# Nanobody mutants against L-methionine sulfoximine/L-methionine sulfone acetyltransferase

Target, L-methionine sulfoximine/L-methionine sulfone acetyltransferase: MNNLVRCTEERHSAAILEIFNHAILTSTALYDYKHRTAESMIGWFEVKRRNDFPVVGVEDDAGKLLGFASYGTFRAWPASKYSVEHSVYIHHESRGKGLGKLLMQKLIDEAIARDVHTMIGGIDTTNRGSIILHERLGFVEAGVIKQAAFKFGQWLDLGFYQRILETPASPTED

Starting nanobody, numbered sequentially along the chain shown: DVQLQESGGGLVQAGGSLRLSCAASGSVSLSRFAGWWRQAPGKEREFVARIFPNGKTDLADSVKGRFTISIDSAENTLALQMNRLKPEDTAVYYCFANDGGEYWGQGTQVTVSS

Folding the sequences together gives this model.
């Protein structure tokens, strides 16, 4: 049984860190070179709390975190306040079980509830699984930035995938 | 449908050597990013060694000077030469590749007796 949860620093910080560090070492899902630290997770969660950015997780019946999804600032301009950049991560032993779809559907619901207008995911162009997941969830390719990062001895192309939501009903200027 | 297959594990005395091999089949490429991870009983899977497209290698501190990773492009195989083995090296060793998709082998047991 897979249980959707809201992740908290107290309960999930170590598990999220483990998932991040595996992805850093084994993939281009994160453009970090070095492990993140337990200390860095304090700041990560503080940003989520201060900005009301959701952190959605999925656990097994034993309470093991199988994956999580969240979003944050897309661009730091006042006019971009309705746009977010999201990501989803699955524990490497838990892939291929539909958890990405489950997490992203929940994150989209959280985004709608918070009056997000567009969700944007940056996906390495070779990450076919993530691209297929996003396309099945109604995201469309918005562009490719060629050679946007260098990792594992090679230049990497970054694709942006976008879903436009029907919220907010009455957007405002500040 | 095994896409990465490890071999070369076994029982060895402390101080001895083993050579692990990983054969990639089908469309799995070892040329983009490949490596070895291991998992001891009751522990999380941990990084051992990796090799990059430019030929550079990266090894965990616990194995530096003792382990060497290499690729045989003609045979499409990844190798891990393990020298001066210690009981702490006892684990299941997993071959890993990422060519845009993530692939893991089934693992091969290495047991180092004292």
């Amino acid at each position: 049984m897979n249980n959707l949860v809201r992740c908290t620093e107290e309960r999930h910080s170590a598990a999220i860190l483990e998932i991040f560090n595996h992805a850093i070492l084994t993939s281009t899902a994160l453009y970090d070179y070095k492990h993140r630290t337990a200390e860095s997770m304090i700041g990560w969660f503080e940003v989520k709390r201060r900005n009301d950015f959701p952190v959605v997780g999925v656990e097994d019946d034993a309470g093991k975190l199988l994956g999580f999804a969240s979003y944050g600032t897309f661009r730091a301009w006042p006019a971009s306040k309705y746009s977010v950049e999201h990501s989803v991560y699955i524990h490497h032993e838990s892939r291929g079980k539909g958890l990405g779809k489950l997490l992203m559907q929940k994150l989209i619901d959280e985004a709608i509830a918070r009056d997000v207008h567009t969700m944007i995911g940056g996906i390495d162009t070779t990450n076919r699984g993530s691209i297929i997941l996003h396309e099945r969830l109604g995201f469309v390719e918005a562009g490719v930035i060629k050679q946007a990062a260098f990792k594992f001895g090679q230049w990497l192309d970054l694709g942006f995938y976008q879903r436009i939501l029907e919220t907010p009903a009455s957007p405002t200027e500040d | 449908d095994v896409q990465l297959q490890e071999s070369g594990g076994g029982l060895v005395q402390a101080g001895g050597s083993l050579r692990l091999s990983c054969a990639a089949s089908g469309s799995v490429s070892l040329s983009r990013f490949a490596g070895w991870w291991r998992q001891a009983p009751g522990k999380e899977r941990e990084f051992v060694a990796r090799i990059f497209p430019n030929g550079k290698t990266d090894l965990a501190d616990s194995v530096k000077g003792r382990f060497t990773i290499s690729i045989d492009s003609a045979e499409n195989t990844l190798a891990l030469q393990m020298n001066r083995l210690k009981p702490e090296d006892t684990a299941v060793y997993y071959c890993f590749a990422n060519d845009g998709g993530e692939y893991w082998g089934q693992g091969t047991q290495v047991t180092v007796s004292s």

Every structure and every binding effect reported here is a computed prediction, not a measurement.

## 1. P53R

The first mutation replaces the proline at position 53, in CDR2, with arginine. The starting nanobody has no reliably modelled placement on the target, so nothing firm can be said about what P53 touches.

After P53R, the binder is predicted to bind tighter, and R53 is carried into the template. The new side chain makes only light contact with the target's F152 and Q154. Arginine is longer and more polar than proline, which may help it reach this surface, but such slight contacts do not fully explain the gain.

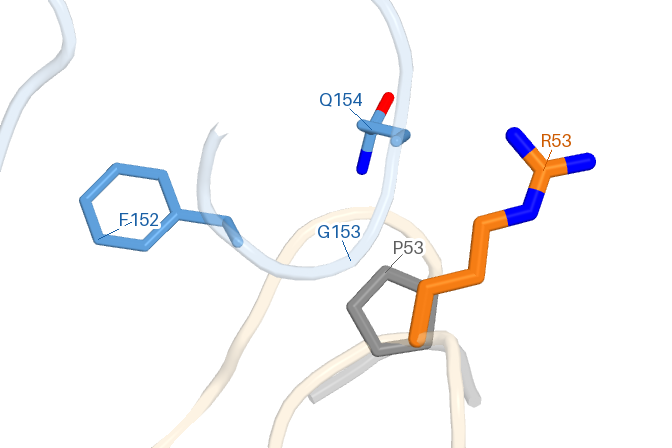
Close-up of P53R, with the old side chain in gray, the new one in orange and the target's F152, G153 and Q154 in blue. These views use one predicted model apiece and draw its polar contacts as dashes; the discussion ignores those that don't recur across predictions.

## 2. L30F/R53K/N54D

This mutant combines one CDR1 mutation, L30F, with two in CDR2, R53K and N54D. In the template, L30 has no lasting contact with the target, R53 lightly touches the target's F152 and Q154, and N54 grazes the target's G153.

The triple mutant is predicted to bind the target about as tightly as the template, which stays unchanged. F30 still finds no steady partner, K53 keeps only a light touch on Q154, and D54 loses its contact. The backbone of the binder's S31 gains a hydrogen bond to Q154, which may offset these small losses.

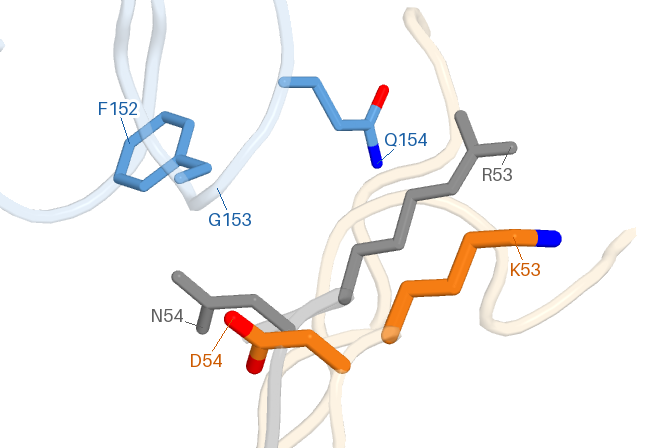
Close-up of R53K and N54D, with the target's F152, G153 and Q154.

## 3. F96L

Position 96 lies in CDR3, where the template's F96 packs against the target's T26. The mutation exchanges this aromatic ring for the smaller, branched side chain of leucine.

Upon F96L, the complex with the target is predicted to form far less readily, so F96 stays. The model no longer gives a dependable placement, and no contacts can be assigned to L96. Leucine is still hydrophobic, so the likely issue is its smaller size, which may leave the space beside T26 poorly filled in this template.

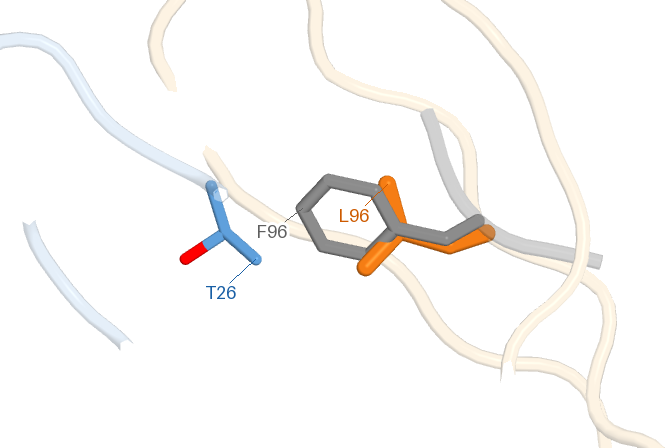
Close-up of F96L, with the target's T26.

## 4. S29T

S29 sits in CDR1 and makes no lasting contact with the target. Threonine keeps the hydroxyl group and adds a methyl group.

Binding with S29T is predicted to hold at about the template's level, and the template keeps S29. T29 also stays clear of the target. Nearby, the binder's R32 shifts its packing from the target's F152 to T126, one contact exchanged for another. A small, conservative change at a residue that does not touch the target would be expected to matter little.

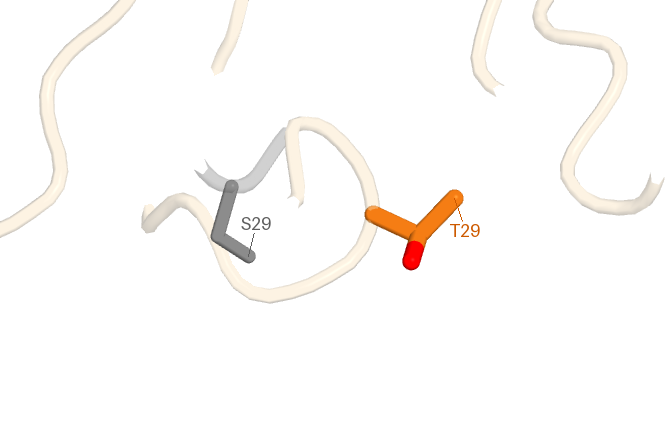
Close-up of S29T, with the old binder laid onto the new pose and no target residue close enough to be drawn.

## 5. F33Y/R50K/F52R

Three interface residues change together. In the template, F33 in CDR1 packs on the target's T26 and F152. In CDR2, the side chain of R50 hydrogen-bonds to the backbone of the target's L25, and F52 packs on F152.

After F33Y/R50K/F52R, the binder is expected to bind far more loosely, and none of the three is kept. The placement becomes unreliable, so the new residues have no contacts to report. One plausible problem is R52, which puts a positive charge where an aromatic ring had packed on F152. The mutations are not tested apart, however, so the blame cannot be divided.

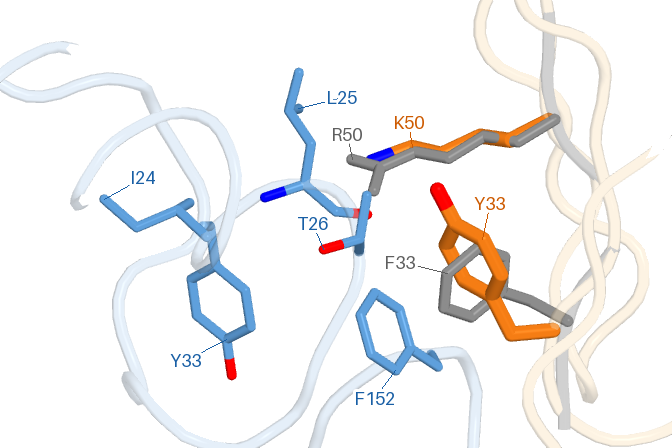
Close-up of F33Y and R50K, with the mutant laid onto the earlier design's pose and the target's I24, L25, T26, Y33 and F152 drawn.

## 6. L30F/F33L/F96L

This mutant changes two CDR1 positions and one in CDR3. L30 has no steady contact in the template, F33 packs on the target's T26 and F152, and F96 packs on T26. F96L returns here with two companions.

The L30F/F33L/F96L mutant is predicted to bind the target far more tightly than the template, and all three mutations are carried forward. L33 keeps the contacts with T26 and F152, and L96 keeps its packing on T26. The binder also gains packing of R32 on the target's T126, a backbone-to-backbone hydrogen bond between R53 and F152, and a hydrogen bond from E102 to T26. Leucine at 96 therefore seems to depend on its surroundings, though which companion matters is not isolated.

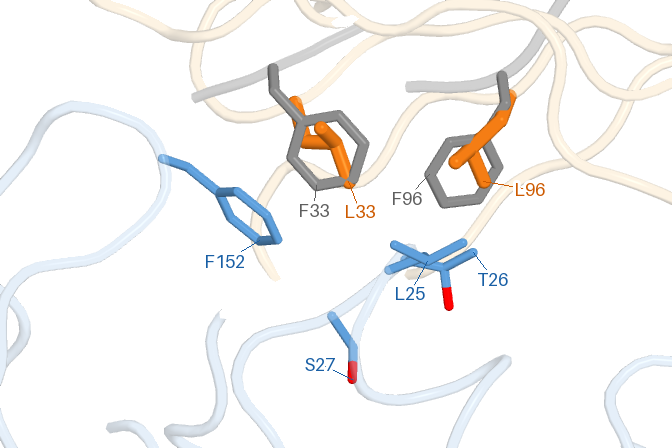
Close-up of F33L and F96L, with the target's L25, T26, S27 and F152.

## 7. S29T

The same CDR1 mutation is now made in the new template, which carries F30, L33 and L96. S29 again has no steady contact with the target.

Upon S29T, the complex is predicted to form as readily as before, and the template keeps S29. T29 makes no lasting contact either. The likely reading is that this position lies outside the working interface, so the extra methyl group has little to act on.

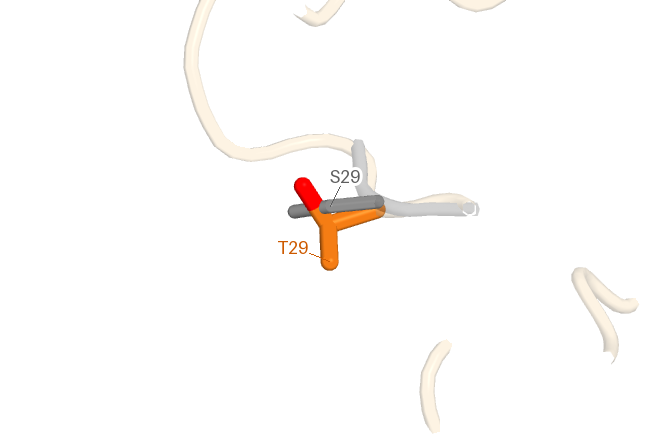
Close-up of S29T, with no target residue close enough to be drawn.

## 8. R50M/F52L/G100T

Two CDR2 mutations join one in CDR3. R50 hydrogen-bonds through its side chain to the backbone of the target's L25 and packs on that residue. F52 packs on the target's F152, and G100 lightly touches T126, N127 and R128.

Binding with R50M/F52L/G100T is predicted to worsen greatly, and the template is unchanged. No trustworthy placement remains from which to read new contacts. Methionine can offer hydrophobic packing but not arginine's charge or its strong hydrogen bonding, a likely loss at position 50. The contributions of L52 and T100 remain unknown.

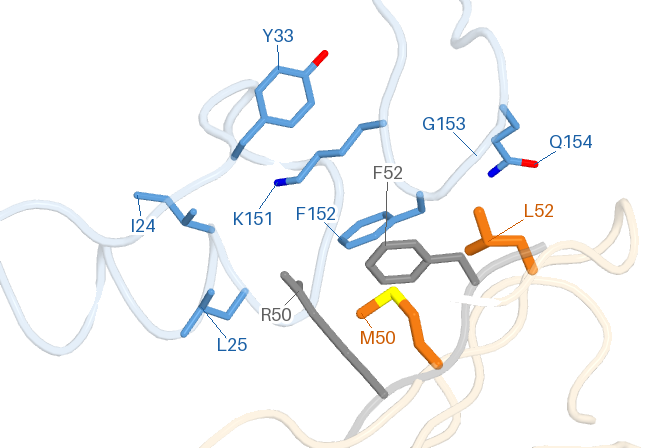
Close-up of R50M and F52L, with the target's I24, L25, Y33, K151, F152, G153 and Q154.

## 9. E102K

E102, near the end of CDR3, hydrogen-bonds to the target's T26 and forms a salt bridge with the target's R95. The mutation reverses its charge.

After E102K, the binder is predicted to bind far more loosely, so E102 is retained. The mutant has no dependable modelled placement. The inference is direct: lysine is positive, as is R95, so an attraction between opposite charges would become a repulsion.

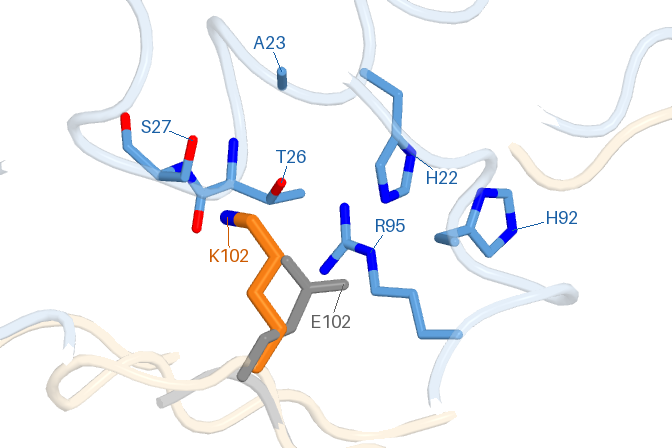
Close-up of E102K, with the mutant laid onto the earlier design's pose and the target's H22, A23, T26, S27, H92 and R95 drawn.

## 10. L33W

L33, in CDR1, packs on the target's T26 and F152. Tryptophan is also hydrophobic but far larger.

The L33W mutant is predicted to bind the target much less tightly than the template, which keeps L33. The model gives no confident arrangement for W33. Because phenylalanine and leucine have each packed on these same two target residues, the extra bulk of tryptophan is a more likely obstacle than its hydrophobic character.

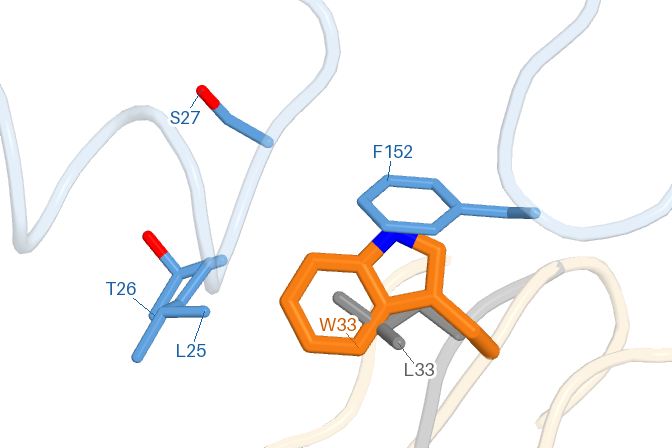
Close-up of L33W, with the mutant laid onto the earlier design's pose and the target's L25, T26, S27 and F152 drawn.

## 11. E102Y

Position 102 changes again, this time from glutamate to tyrosine. The template's E102 still hydrogen-bonds to the target's T26 and pairs with the positive charge of R95.

Upon E102Y, the complex is predicted to form far less readily, and E102 stays. Once more the placement cannot be trusted. Tyrosine can hydrogen-bond but is normally uncharged, so it cannot replace the salt bridge with R95, which probably accounts for at least part of the loss.

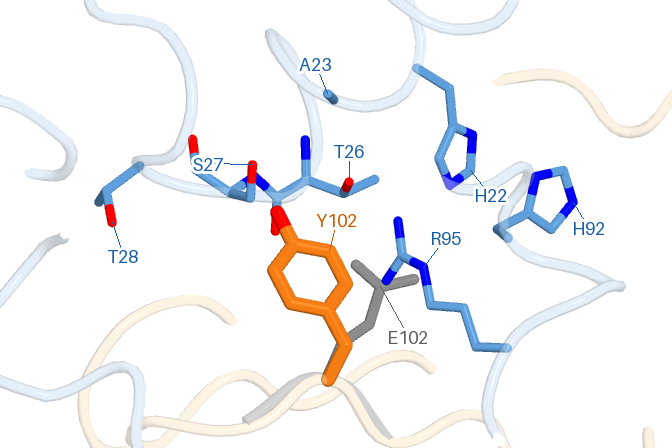
Close-up of E102Y, with the mutant laid onto the earlier design's pose and the target's H22, A23, T26, S27, T28, H92 and R95 drawn.

## 12. R53Q

In the current template, R53 in CDR2 shares a backbone-to-backbone hydrogen bond with the target's F152 and packs on Q154. Glutamine is shorter and carries no charge, but remains polar.

Binding with R53Q is predicted to hold at about the same level, and the template keeps R53. Q53 preserves both contacts. This suggests that arginine's positive charge is not essential here, in keeping with the absence of any salt bridge at this position.

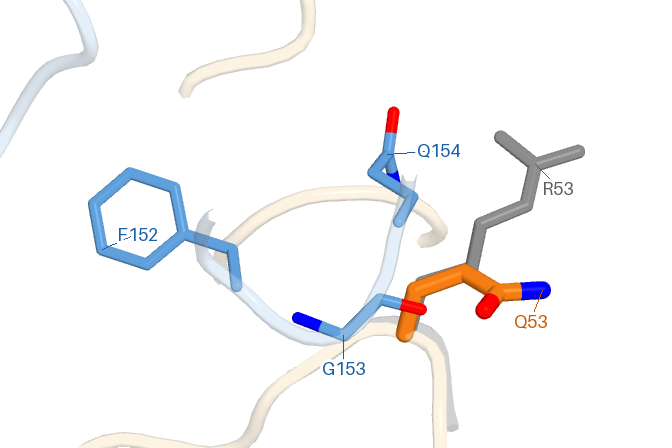
Close-up of R53Q, with the target's F152, G153 and Q154.

## 13. R53Y

The same residue is now changed to tyrosine. R53 begins with the backbone hydrogen bond to the target's F152 and packing on Q154.

After R53Y, the binder is predicted to bind tighter, and Y53 enters the template. The backbone hydrogen bond remains, and the side chain now packs on the target's G153 as well as Q154. The broad aromatic ring probably covers this part of the surface better than the narrow chain of arginine.

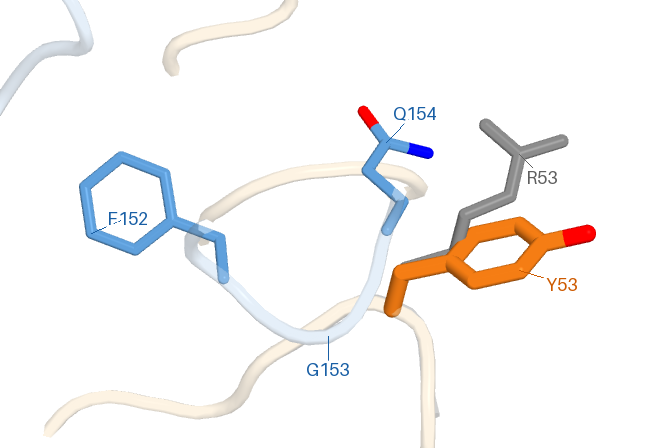
Close-up of R53Y, with the target's F152, G153 and Q154.

## 14. R50F/G100N/E102W

This mutant changes R50 in CDR2 and G100 and E102 in CDR3. R50 packs on the target's L25 and hydrogen-bonds to its backbone, G100 lightly touches T126 and N127, and E102 forms a salt bridge with R95.

The triple mutant is predicted to bind the target far less tightly than the template, so all three original residues stay. Its placement is too uncertain to assign contacts. Phenylalanine and tryptophan both lack the charges they replace, so the loss of polar interactions is a likely factor, but the share due to each mutation is unknown.

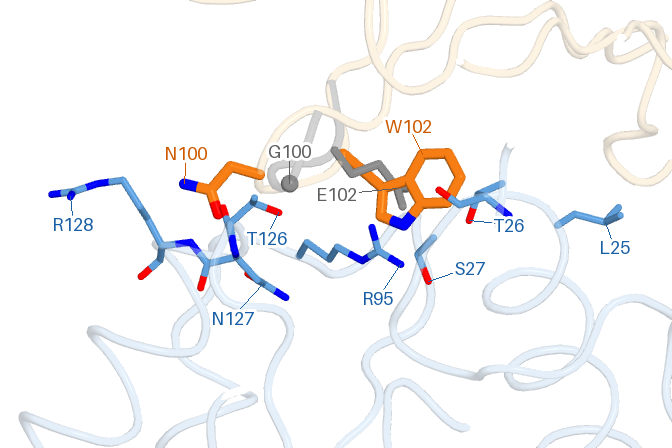
Close-up of G100N and E102W, with the mutant laid onto the earlier design's pose and the target's L25, T26, S27, R95, T126, N127 and R128 drawn.

## 15. N54F

N54, in CDR2 beside Y53, packs on the target's G153. Phenylalanine replaces a compact polar side chain with a large aromatic one.

Upon N54F, the complex is predicted to form far less readily, and N54 is kept. F54 still packs on G153, but the binder's Y53 loses its backbone hydrogen bond with F152. Elsewhere, the binder's R45 gains a salt bridge with the target's E93, and E44 no longer sits close to that like charge. These apparent gains do not rescue the prediction; the larger ring may disturb the neighboring backbone contact.

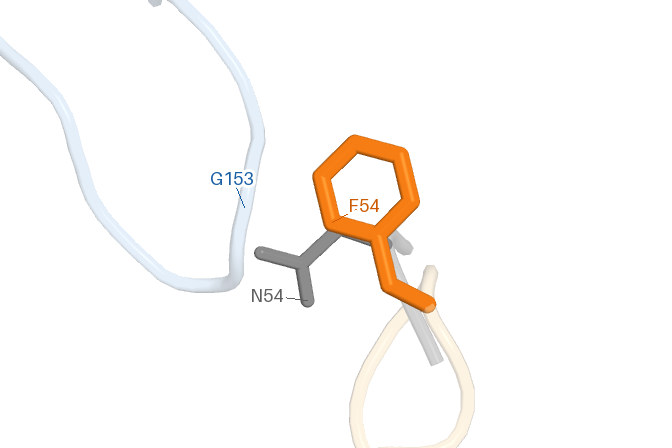
Close-up of N54F, with the target's G153.

## 16. L33F/N98Y/G100R

One CDR1 and two CDR3 mutations are combined. L33 packs on the target's T26 and F152, the side chain of N98 hydrogen-bonds to the backbone of T26, and G100 lightly touches T126 and N127.

Binding with L33F/N98Y/G100R is predicted to worsen greatly, and the template stands. The binder is modelled in a different pose: F33 packs on the target's D109 and I112, while Y98 hydrogen-bonds to K106 and E110 and packs on D109 and A113. R100 has no steady contact. Losing N98's compact polar side chain may weaken the original arrangement, but the contacts do not show which mutation causes the move.

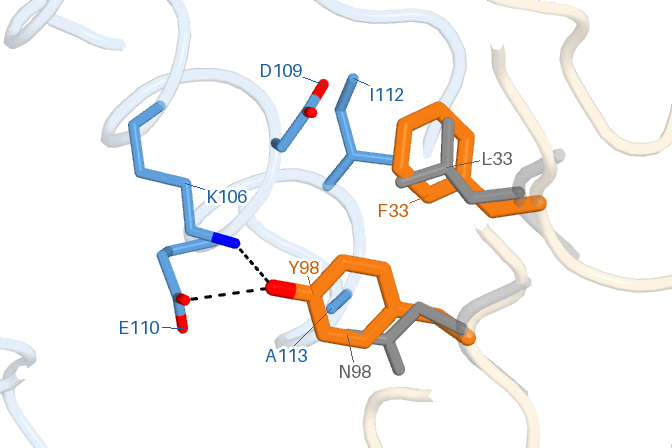
Close-up of L33F and N98Y, with the old binder laid onto the new pose and the target's K106, D109, E110, I112 and A113 drawn.

## 17. F52T

F52, in CDR2, packs on the target's F152. Here it changes alone, to the smaller and more polar threonine.

After F52T, the binder is predicted to bind more loosely, a plain loss but not among the largest, and F52 remains. T52 still packs on F152, while the binder's N54 loses its packing on G153. Threonine has no aromatic ring and less hydrophobic surface to set against F152, which likely weakens this contact.

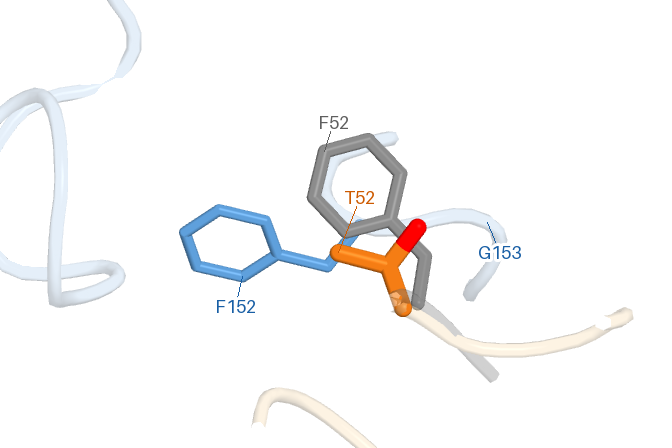
Close-up of F52T, with the target's F152 and G153.

## 18. R32V/F52Y/G100Q

The last mutant changes all three CDRs. R32 in CDR1 packs on the target's T28, F152 and Q154, forms a salt bridge with D124, and hydrogen-bonds to T126 and Q154. F52 packs on F152, and G100 lightly touches T126 and N127.

The R32V/F52Y/G100Q mutant is predicted to bind the target far less tightly than the template, and none of its mutations is kept. No reliable placement survives. Valine has neither the charge to pair with D124 nor a side-chain group for hydrogen bonding, so R32V is a likely contributor, though the other two changes cannot be cleared.

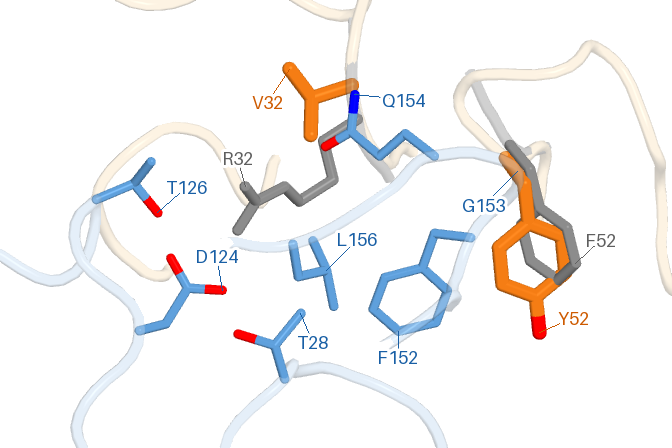
Close-up of R32V and F52Y, with the mutant laid onto the earlier design's pose and the target's T28, D124, T126, F152, G153, Q154 and L156 drawn.

## Best predicted design

The best design overall is the template reached with R53Y. It differs from the starting nanobody by L30F, F33L, P53Y and F96L, and is predicted to bind far more tightly, with a confidently modelled interface.

Final nanobody: DVQLQESGGGLVQAGGSLRLSCAASGSVSFSRLAGWWRQAPGKEREFVARIFYNGKTDLADSVKGRFTISIDSAENTLALQMNRLKPEDTAVYYCLANDGGEYWGQGTQVTVSS

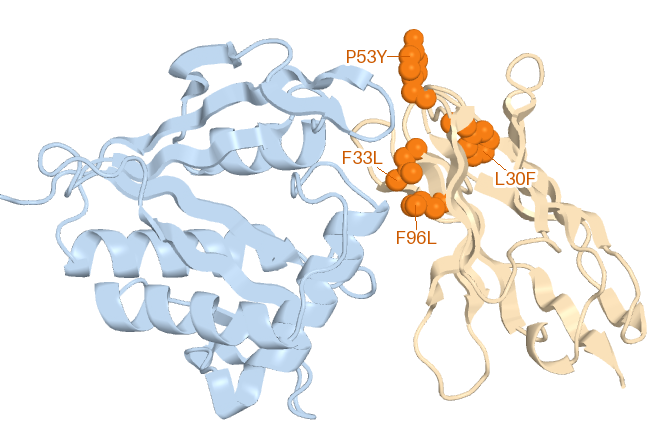
The whole final complex, with the target in pale blue, the binder in pale orange and the side chains that differ from the start shown as orange spheres.

## What this target wants from a binder

The predictions favor a mixed interface, with hydrophobic packing on the target's L25, T26 and F152 and well-placed charges around it. At 33, leucine suits the final design; tryptophan is strongly disfavored. Leucine at 96 is favored only alongside F30 and L33, since alone in the earlier template it is predicted to be very damaging. At 52, phenylalanine is preferred over threonine, and no other replacement tried there succeeds, though those came in combinations.

Charge matters most clearly at 102, where glutamate faces the target's R95 and neither lysine nor tyrosine is an adequate substitute. R32, opposite D124, and R50, bonded to the backbone of L25, also look worth keeping, but their replacements were tested only in groups. The same doubt applies to N98 and to G100, where every larger residue tried belongs to a failing combination.

At 53, tyrosine is favored over arginine, and glutamine performs about as well as arginine. At 54, compact asparagine is favored over bulky phenylalanine; aspartate is tolerated only within an earlier combination. Position 29 accepts serine or threonine with little predicted effect. Overall, the predictions advise against excess bulk at 33 and 54, loss of the negative charge at 102, and judging a hydrophobic substitution without regard to its neighbors.